Tuning a minibinder against a CAP domain protein

The target was a CAP domain-containing protein from Streptomycetaceae, represented by what may be just one of its domains. Its site spanned the strand residues Ser78 to Tyr86, helical stretches around Gln68 and His104, and loop residues including His58, Asp65, Tyr88 and Arg135.

Nothing was measured in a lab: every structure and outcome here came from computational prediction.

Target sequence: MAPKASAAPASGAVAEVLALVNQERAAVGCPALTLNAKLTAAAQSHSQDMAAHADMSHTGSDGSDPGQRITRAGYTWSTYGENVAYGYSSPAAVMEGWMNSPGHKRNILDCSFKEIGIGYAQPNHYWTQDFGAAR

Starting binder, 93 residues: MSKKYILRFSADEEGELQIIVRDLDDENNPIGDDVTGILFPGVKSERLLKRFKGDLEFDSVDEMFDFIYEILEEYDIPYDFEILERLKKKMKQ

Structure prediction before any mutation:
């Protein structure tokens, strides 16, 4: 059973963000997203990269874009979306931030996505959502 | 006053063409920009990627998508019109 290393706070935060995302999607009639391990690995690695460099960006420190990172994690996508944030200390706070941003809200409420990966890293609370629709 | 939309042509790790689109937000916003990518499976076009390096800016979603369609047609790239129109509609709300 489960591996651990400071995973417990990240696991709880990931589950809470997922629940909040699916609550918002249900309100508009979108199907619920399924947490995907490959998308989550990509999202977690990106959150760690941003935290390590104190740099919130969709471009990784190695120059990668989100599609390249998701492909490296083994997810075979046709479309993706990515939301990032830093400085929000709880799932509720970051979800409120994303839902008050029209572009990020559009990603969350895009009914065509089927799967999601969620990452969270310290210091300074770096969050990543990677949405996907598989091929 | 003017919202900007960013388009980038890129390749995935296997060299297949993708487009990446963004709405720009304010600098120093801890919530950042949103990003969406669409893959064109099986399509590899080094000529297109060499011509269009970096970010292209547009003043409207309509202008950006007119450009996307023009380039896809120019390079004879097959695409799914419904997927692109869904993204266009999403970005226009």
């Amino acid at each position: 059973m489960a591996p651990k290393a400071s995973a417990a706070p990240a696991s709880g935060a990931v589950a809470e963000v997922l629940a909040l995302v699916n609550q918002e999607r249900a309100a508009v009639g979108c199907p619920a997203l399924t947490l995907n391990a490959k998308l989550t690995a990509a999202a977690q690695s990106h959150s760690q990269d941003m935290a390590a460099h104190a740099d919130m960006s969709h471009t990784g420190s190695d120059g990668s874009d989100p599609g390249q990172r998701i492909t490296r994690a083994g997810y075979t996508w046709s479309t993706y979306g990515e939301n990032v944030a830093y400085g929000y200390s709880s799932p509720a706070a970051v979800m409120e931030g994303w839902m008050n941003s029209p572009g990020h809200k559009r990603n969350i409420l895009d009914c065509s996505f089927k799967e999601i990966g969620i990452g969270y890293a310290q210091p300074n609370h770096y969050w990543t959502q990677d949405f996907g629709a598989a091929r | 006053m003017s919202k900007k939309y960013i388009l980038r042509f890129s390749a995935d790790e296997e060299g297949e063409l993708q487009i990446i689109v963004r709405d720009l937000d304010d600098e120093n916003n801890p919530i950042g920009d949103d990003v969406t990518g669409i893959l064109f499976p099986g399509v590899k076009s080094e000529r297109l990627l060499k011509r269009f390096k970096g970010d292209l800016e547009f003043d409207s979603v309509d202008e950006m998508f007119d450009f996307i369609y023009e380039i896809l047609e120019e390079y004879d790239i097959p695409y799914d019109f419904e997927i692109l129109e869904r993204l266009k509609k999403k970005m226009k709300q």

Each round made substitutions in the template, the best binder so far, and was judged against it.

1. The first round made Ile20Gln on the binder's second strand, where isoleucine rested against the target's Asp65. Predicted affinity was essentially unchanged, and the template stayed. Glutamine added hydrogen bonds to the target's Asp65 and Tyr80, perhaps only replacing bonds it would otherwise make with water.

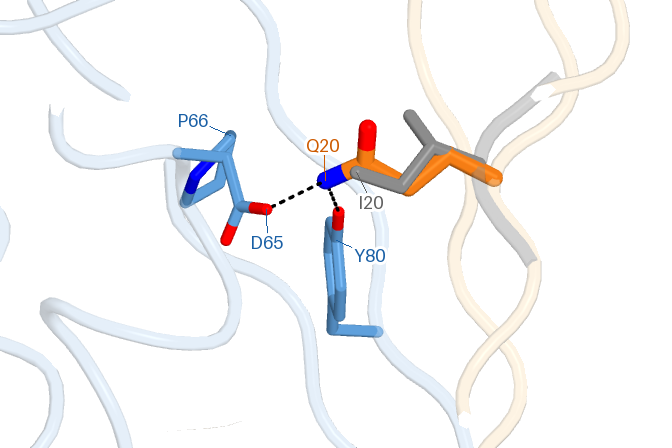
Ile20Gln near Asp65, Pro66 and Tyr80, with the old side chain gray, the new one orange and target residues blue. Throughout, dashed lines are the polar contacts of just the one model drawn; the discussion ignores those that don't recur across predictions.

2. Ser10Glu+Asp25Leu replaced a first-strand serine hydrogen-bonded to the target's Asp65 and a loop aspartate that grazed its Ser101 and His104. The pair was computed to be highly unfavorable and was dropped. The model could not place this binder reliably. Repulsion between glutamate and Asp65 was plausible, but neither substitution was tested alone.

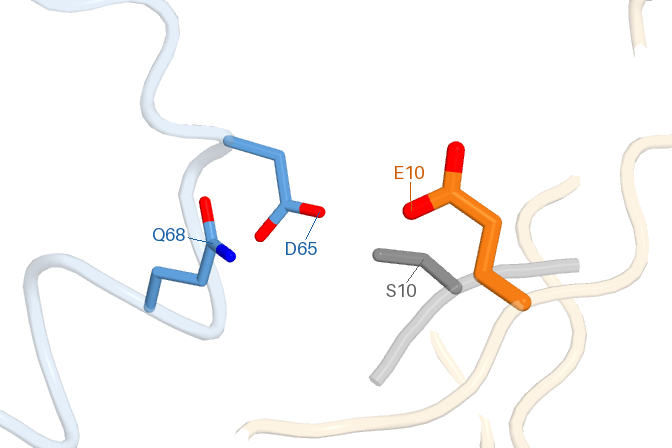
Ser10Glu beside the target's Asp65 and Gln68.

3. Pro30Lys+Pro41Glu exchanged two loop prolines. Pro30 lay against the target's Tyr86 and Tyr88, with a backbone hydrogen bond to Tyr86, while Pro41 touched its Arg135. The design was predicted to bind better and became the template. Both new residues kept those contacts, and binder Asn28 gained a hydrogen bond to Tyr88. Freer loops or an acid near Arg135 may have helped.

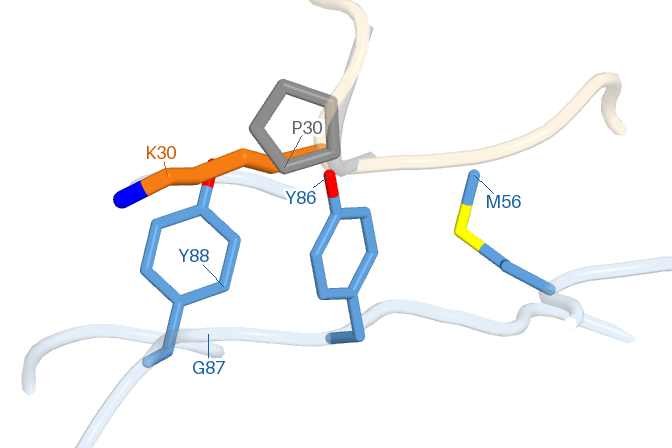
Pro30Lys with the target's Tyr86, Gly87 and Tyr88.

4. Arg86Ile altered the binder's third helix, where arginine only brushed the target's Ser112. Predicted affinity decreased, so arginine stayed. Isoleucine made no lasting contact, and binder Val35 lost its contact with the target's Tyr80. A hydrophobic side chain probably suited the polar patch around Ser112 poorly.

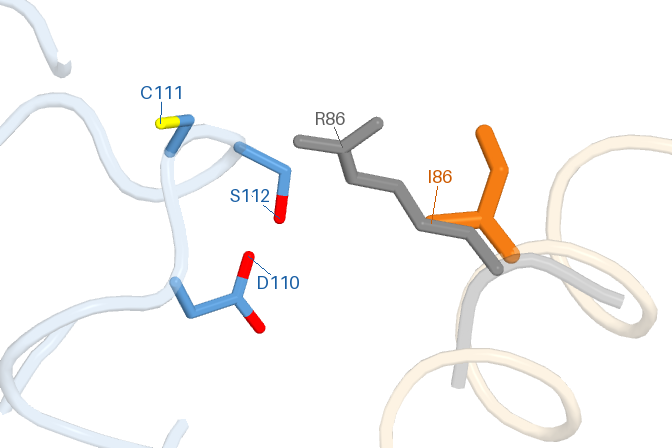
Arg86Ile near the target's Asp110, Cys111 and Ser112.

5. Glu27Lys reversed the charge of a binder loop residue with no stable target contact. The variant ranked level with the template and was not kept. Lysine found no partner either, which likely explained the indifference.

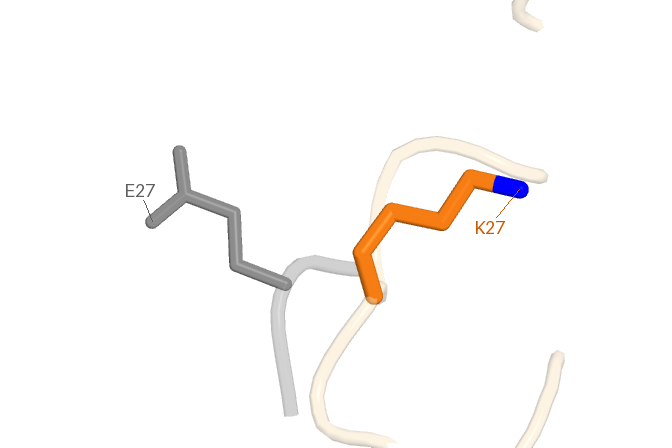
Glu27Lys, with no target residue close enough to draw.

6. Next came Gln18Asn+Asn28Leu. Gln18, on the second strand, hydrogen-bonded to the target's Asp65 and leaned on its Trp77; Asn28, in a loop, hydrogen-bonded to its Tyr88. By the model, this design was less likely to bind, and it was discarded. The shorter Asn18 kept only Trp77, and Leu28 had no consistent partner. Either lost hydrogen bond could have mattered.

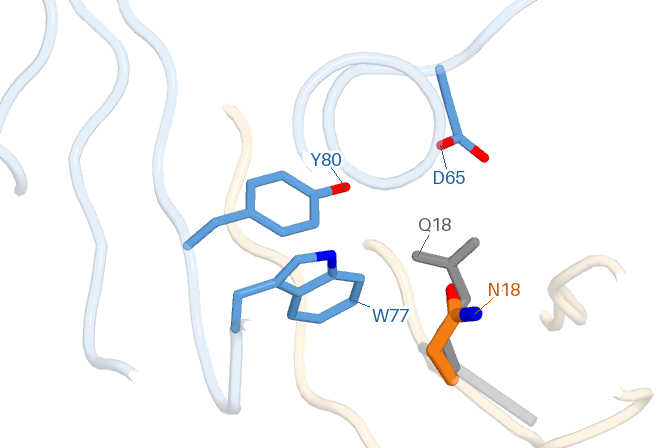
Gln18Asn with the target's Asp65, Trp77 and Tyr80.

7. Gly32Val+Gln93Asp changed a loop glycine whose backbone hydrogen-bonded to the target's Val84 and His104, plus the terminal glutamine, which skimmed its Arg106. The variant ranked far lower and was set aside. Valine pressed against the target's Met56, His58 and Val84 but lost the Val84 backbone bond, and binder Asp34 traded a salt bridge with Arg106 for a hydrogen bond to Asn107. Asp93 remained peripheral. Crowding at position 32 was a possible cause, though not an isolated one.

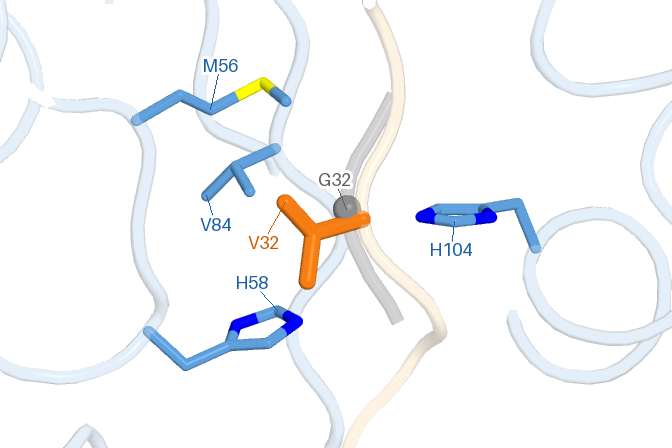
Gly32Val among the target's Met56, His58, Val84 and His104.

8. Glu41Asp shortened the loop acid resting on the target's Arg135. The substitution was computed to be neutral, and glutamate stayed. Aspartate formed a salt bridge with Arg135, suggesting that either acid could serve here.

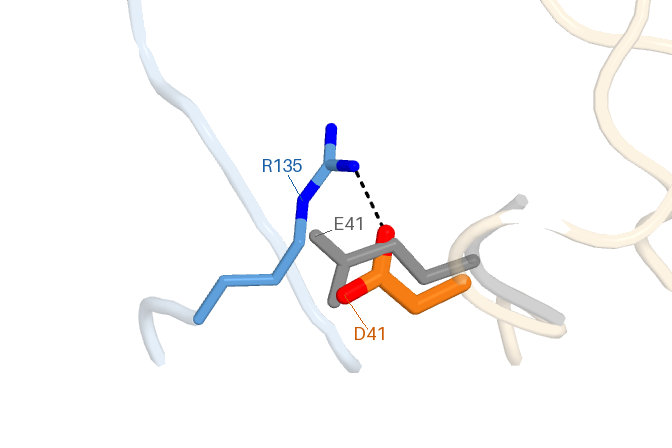
Glu41Asp beside the target's Arg135.

9. This round combined Val35Ser+Arg86His. Val35, on the third strand, touched the target's His58 and Tyr80 and made backbone hydrogen bonds to Glu82 and Asn107; Arg86 only just reached its Ser112. Predicted affinity increased greatly, and both were carried forward. Serine hydrogen-bonded to Tyr80 and kept His58 and Glu82, while histidine settled against the target's Asp110 and Ser112, hydrogen-bonding to both. Better polar pairing apparently outweighed losses that included Gly32's backbone bonds, though the credit could not be divided.

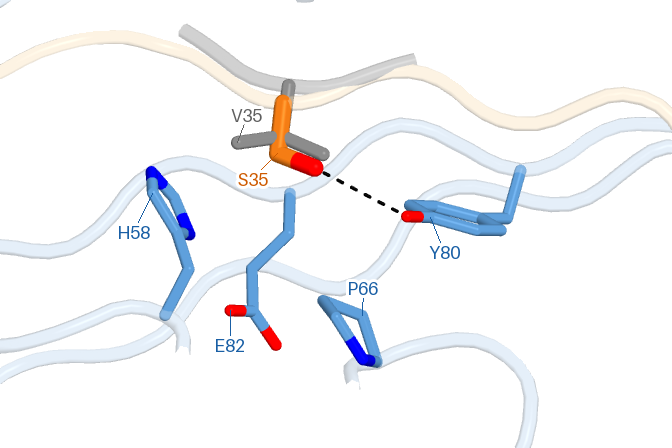
Val35Ser with the target's His58, Pro66, Tyr80 and Glu82.

10. Leu39Ala trimmed a third-strand leucine that contacted the target's Trp77 and Arg135 and paired with its Ser78 backbone. The design was predicted to bind worse, so leucine remained. Alanine kept the pairing and touched Trp77 and Ser78 but no longer reached Arg135, and binder Gln18 lost its bond to Asp65. Leucine's bulk probably helped seat this end of the strand.

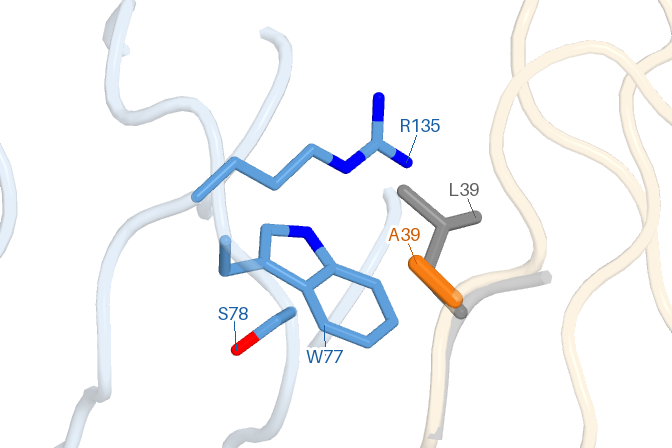
Leu39Ala near the target's Trp77, Ser78 and Arg135.

11. Ile31Leu reshaped a loop residue nestled among the target's Ala85, Tyr88, Trp98 and His104. Predicted affinity held about steady, and isoleucine was retained. Leucine touched Tyr88, Gly97 and His104, and binder Gly32 regained its backbone bonds. This largely aromatic pocket seemed to accept either isomer.

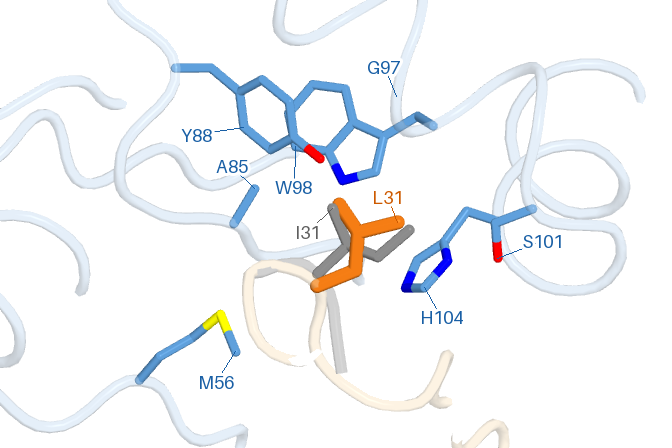
Ile31Leu among the target's Ala85, Tyr88, Gly97, Trp98 and His104.

12. Lys30Pro+Asp34Ile restored the proline beside the target's Tyr86 and Tyr88 and replaced a third-strand aspartate lying against its Gly103 and His104. By the model, the result was far less likely to bind, and neither was adopted. Both positions kept their partners, but the Asn28 bond to the target's Tyr88 and the His86 bond to its Ser112 disappeared. The direct contacts did not explain so large a drop.

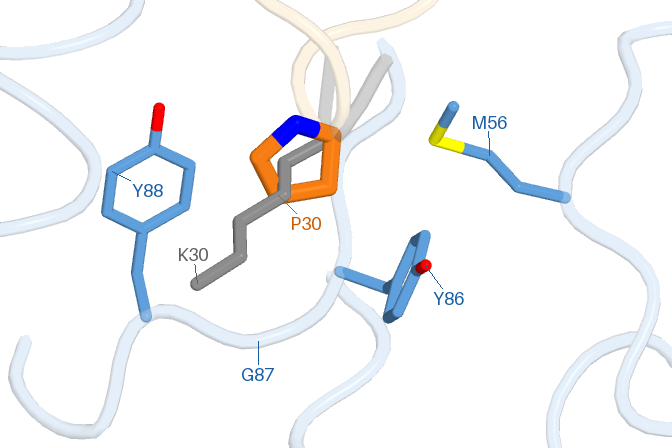
Lys30Pro with the target's Tyr86, Gly87 and Tyr88.

13. Ser35Trp+Glu41Gly replaced the serine engaging the target's His58, Tyr80 and Glu82, and the glutamate against its Arg135. The combination was computed to be strongly unfavorable and went no further. Tryptophan touched His58 and Pro66 and kept the Glu82 backbone bond but lost the bond to Tyr80; glycine scarcely met Arg135. Excess bulk at 35, the missing acid at 41, or both could have been responsible.

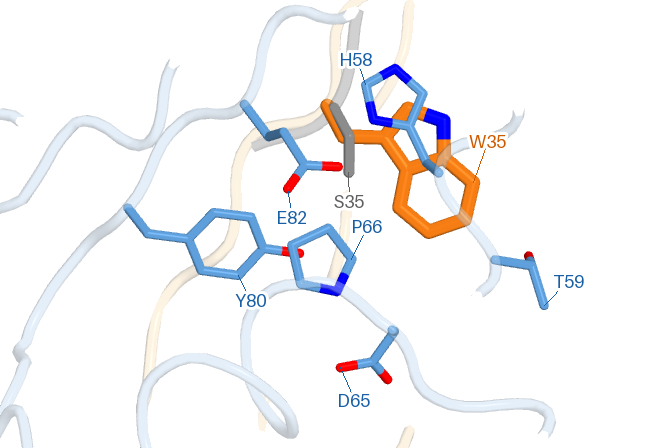
Ser35Trp with the target's His58, Pro66, Tyr80 and Glu82.

14. Asp34Ser changed only the aspartate against the target's Gly103 and His104. The design ranked higher and became the template. Serine kept both contacts and hydrogen-bonded to the Gly103 backbone. Binder Ser35 gained a backbone bond to the target's Asn107 and Met91 met its Arg106, although Lys90 lost its hydrogen bonds and salt bridge. A small, neutral hydroxyl likely fitted against this helix better than a carboxylate.

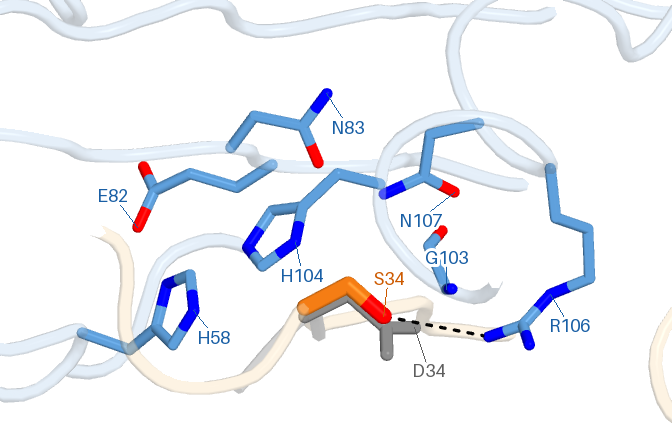
Asp34Ser near the target's Gly103, His104, Arg106 and Asn107.

15. Met91Lys altered the third-helix methionine lying against the target's Arg106. The variant was predicted to bind worse, and methionine stayed. Lysine made only glancing contact, plausibly because the two positive charges repelled each other.

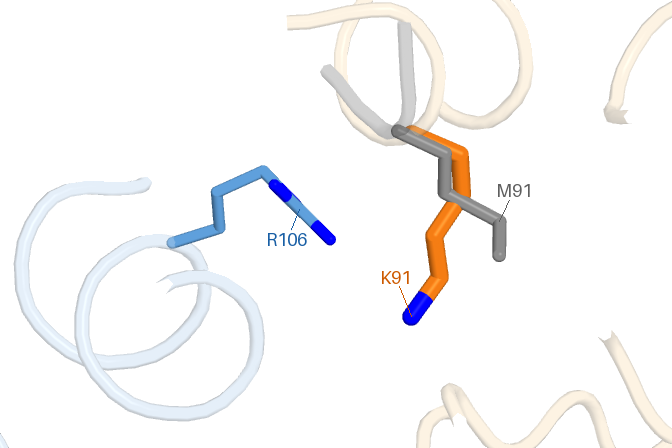
Met91Lys beside the target's Arg106.

16. Asn29Asp added a charge at a loop position that lightly brushed the target's Met56 and Tyr86. It ranked about the same, leaving the template in place. Aspartate stayed equally marginal, which probably accounted for the result. Elsewhere, binder Lys90 regained bonds to the target's Arg106 and Asp110 while Met91 lost its contact.

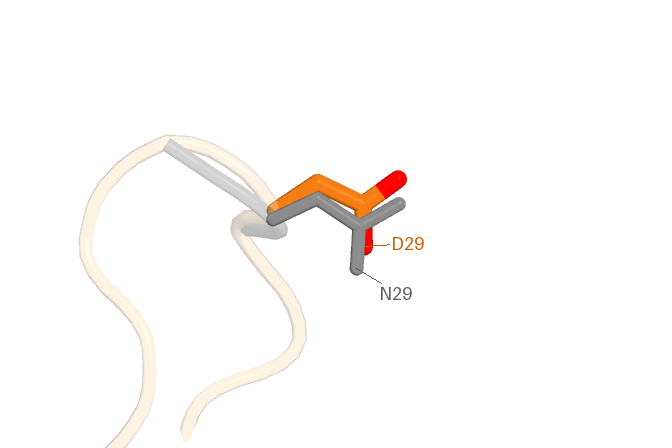
Asn29Asp, with no target residue near enough to show.

The best design came from round 14 and carried Pro30Lys+Asp34Ser+Val35Ser+Pro41Glu+Arg86His. It was predicted to bind far better than the starting binder, with a confidently modelled interface.

Final binder: MSKKYILRFSADEEGELQIIVRDLDDENNKIGDSSTGILFEGVKSERLLKRFKGDLEFDSVDEMFDFIYEILEEYDIPYDFEILEHLKKKMKQ

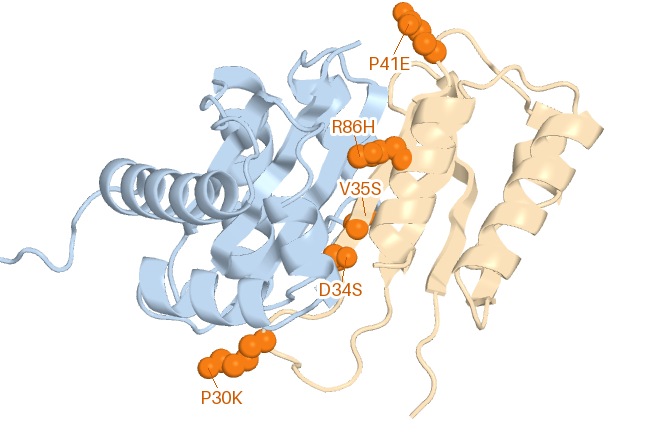
The final complex, with the target pale blue, the binder pale orange and side chains that differ from the start as orange spheres.

The predictions favored a binder that paired its backbone with the target's strand, using positions 39, 37, 35 and 30 against Ser78, Tyr80, Glu82 and Tyr86. Along that stretch they favored small hydroxyl side chains at 34 and 35, leucine rather than alanine at 39, and isoleucine or leucine at 31 in the aromatic pocket. Around it, the best model placed uncharged polar residues at 10 and 18 by the target's Asp65, an acid at 41 by Arg135, histidine at 86 by Asp110 and Ser112, and methionine at 91 against Arg106. Of the substitutions kept, only Ser34 was supported on its own.

The predictions argued against isoleucine at 86 and lysine at 91. Paired substitutions also cast suspicion on an acid at 10, any bulk at Gly32, and large hydrophobic residues at 34 or 35. Added hydrogen bonds at 20 and charge changes at 27 or 29 brought no computed gain.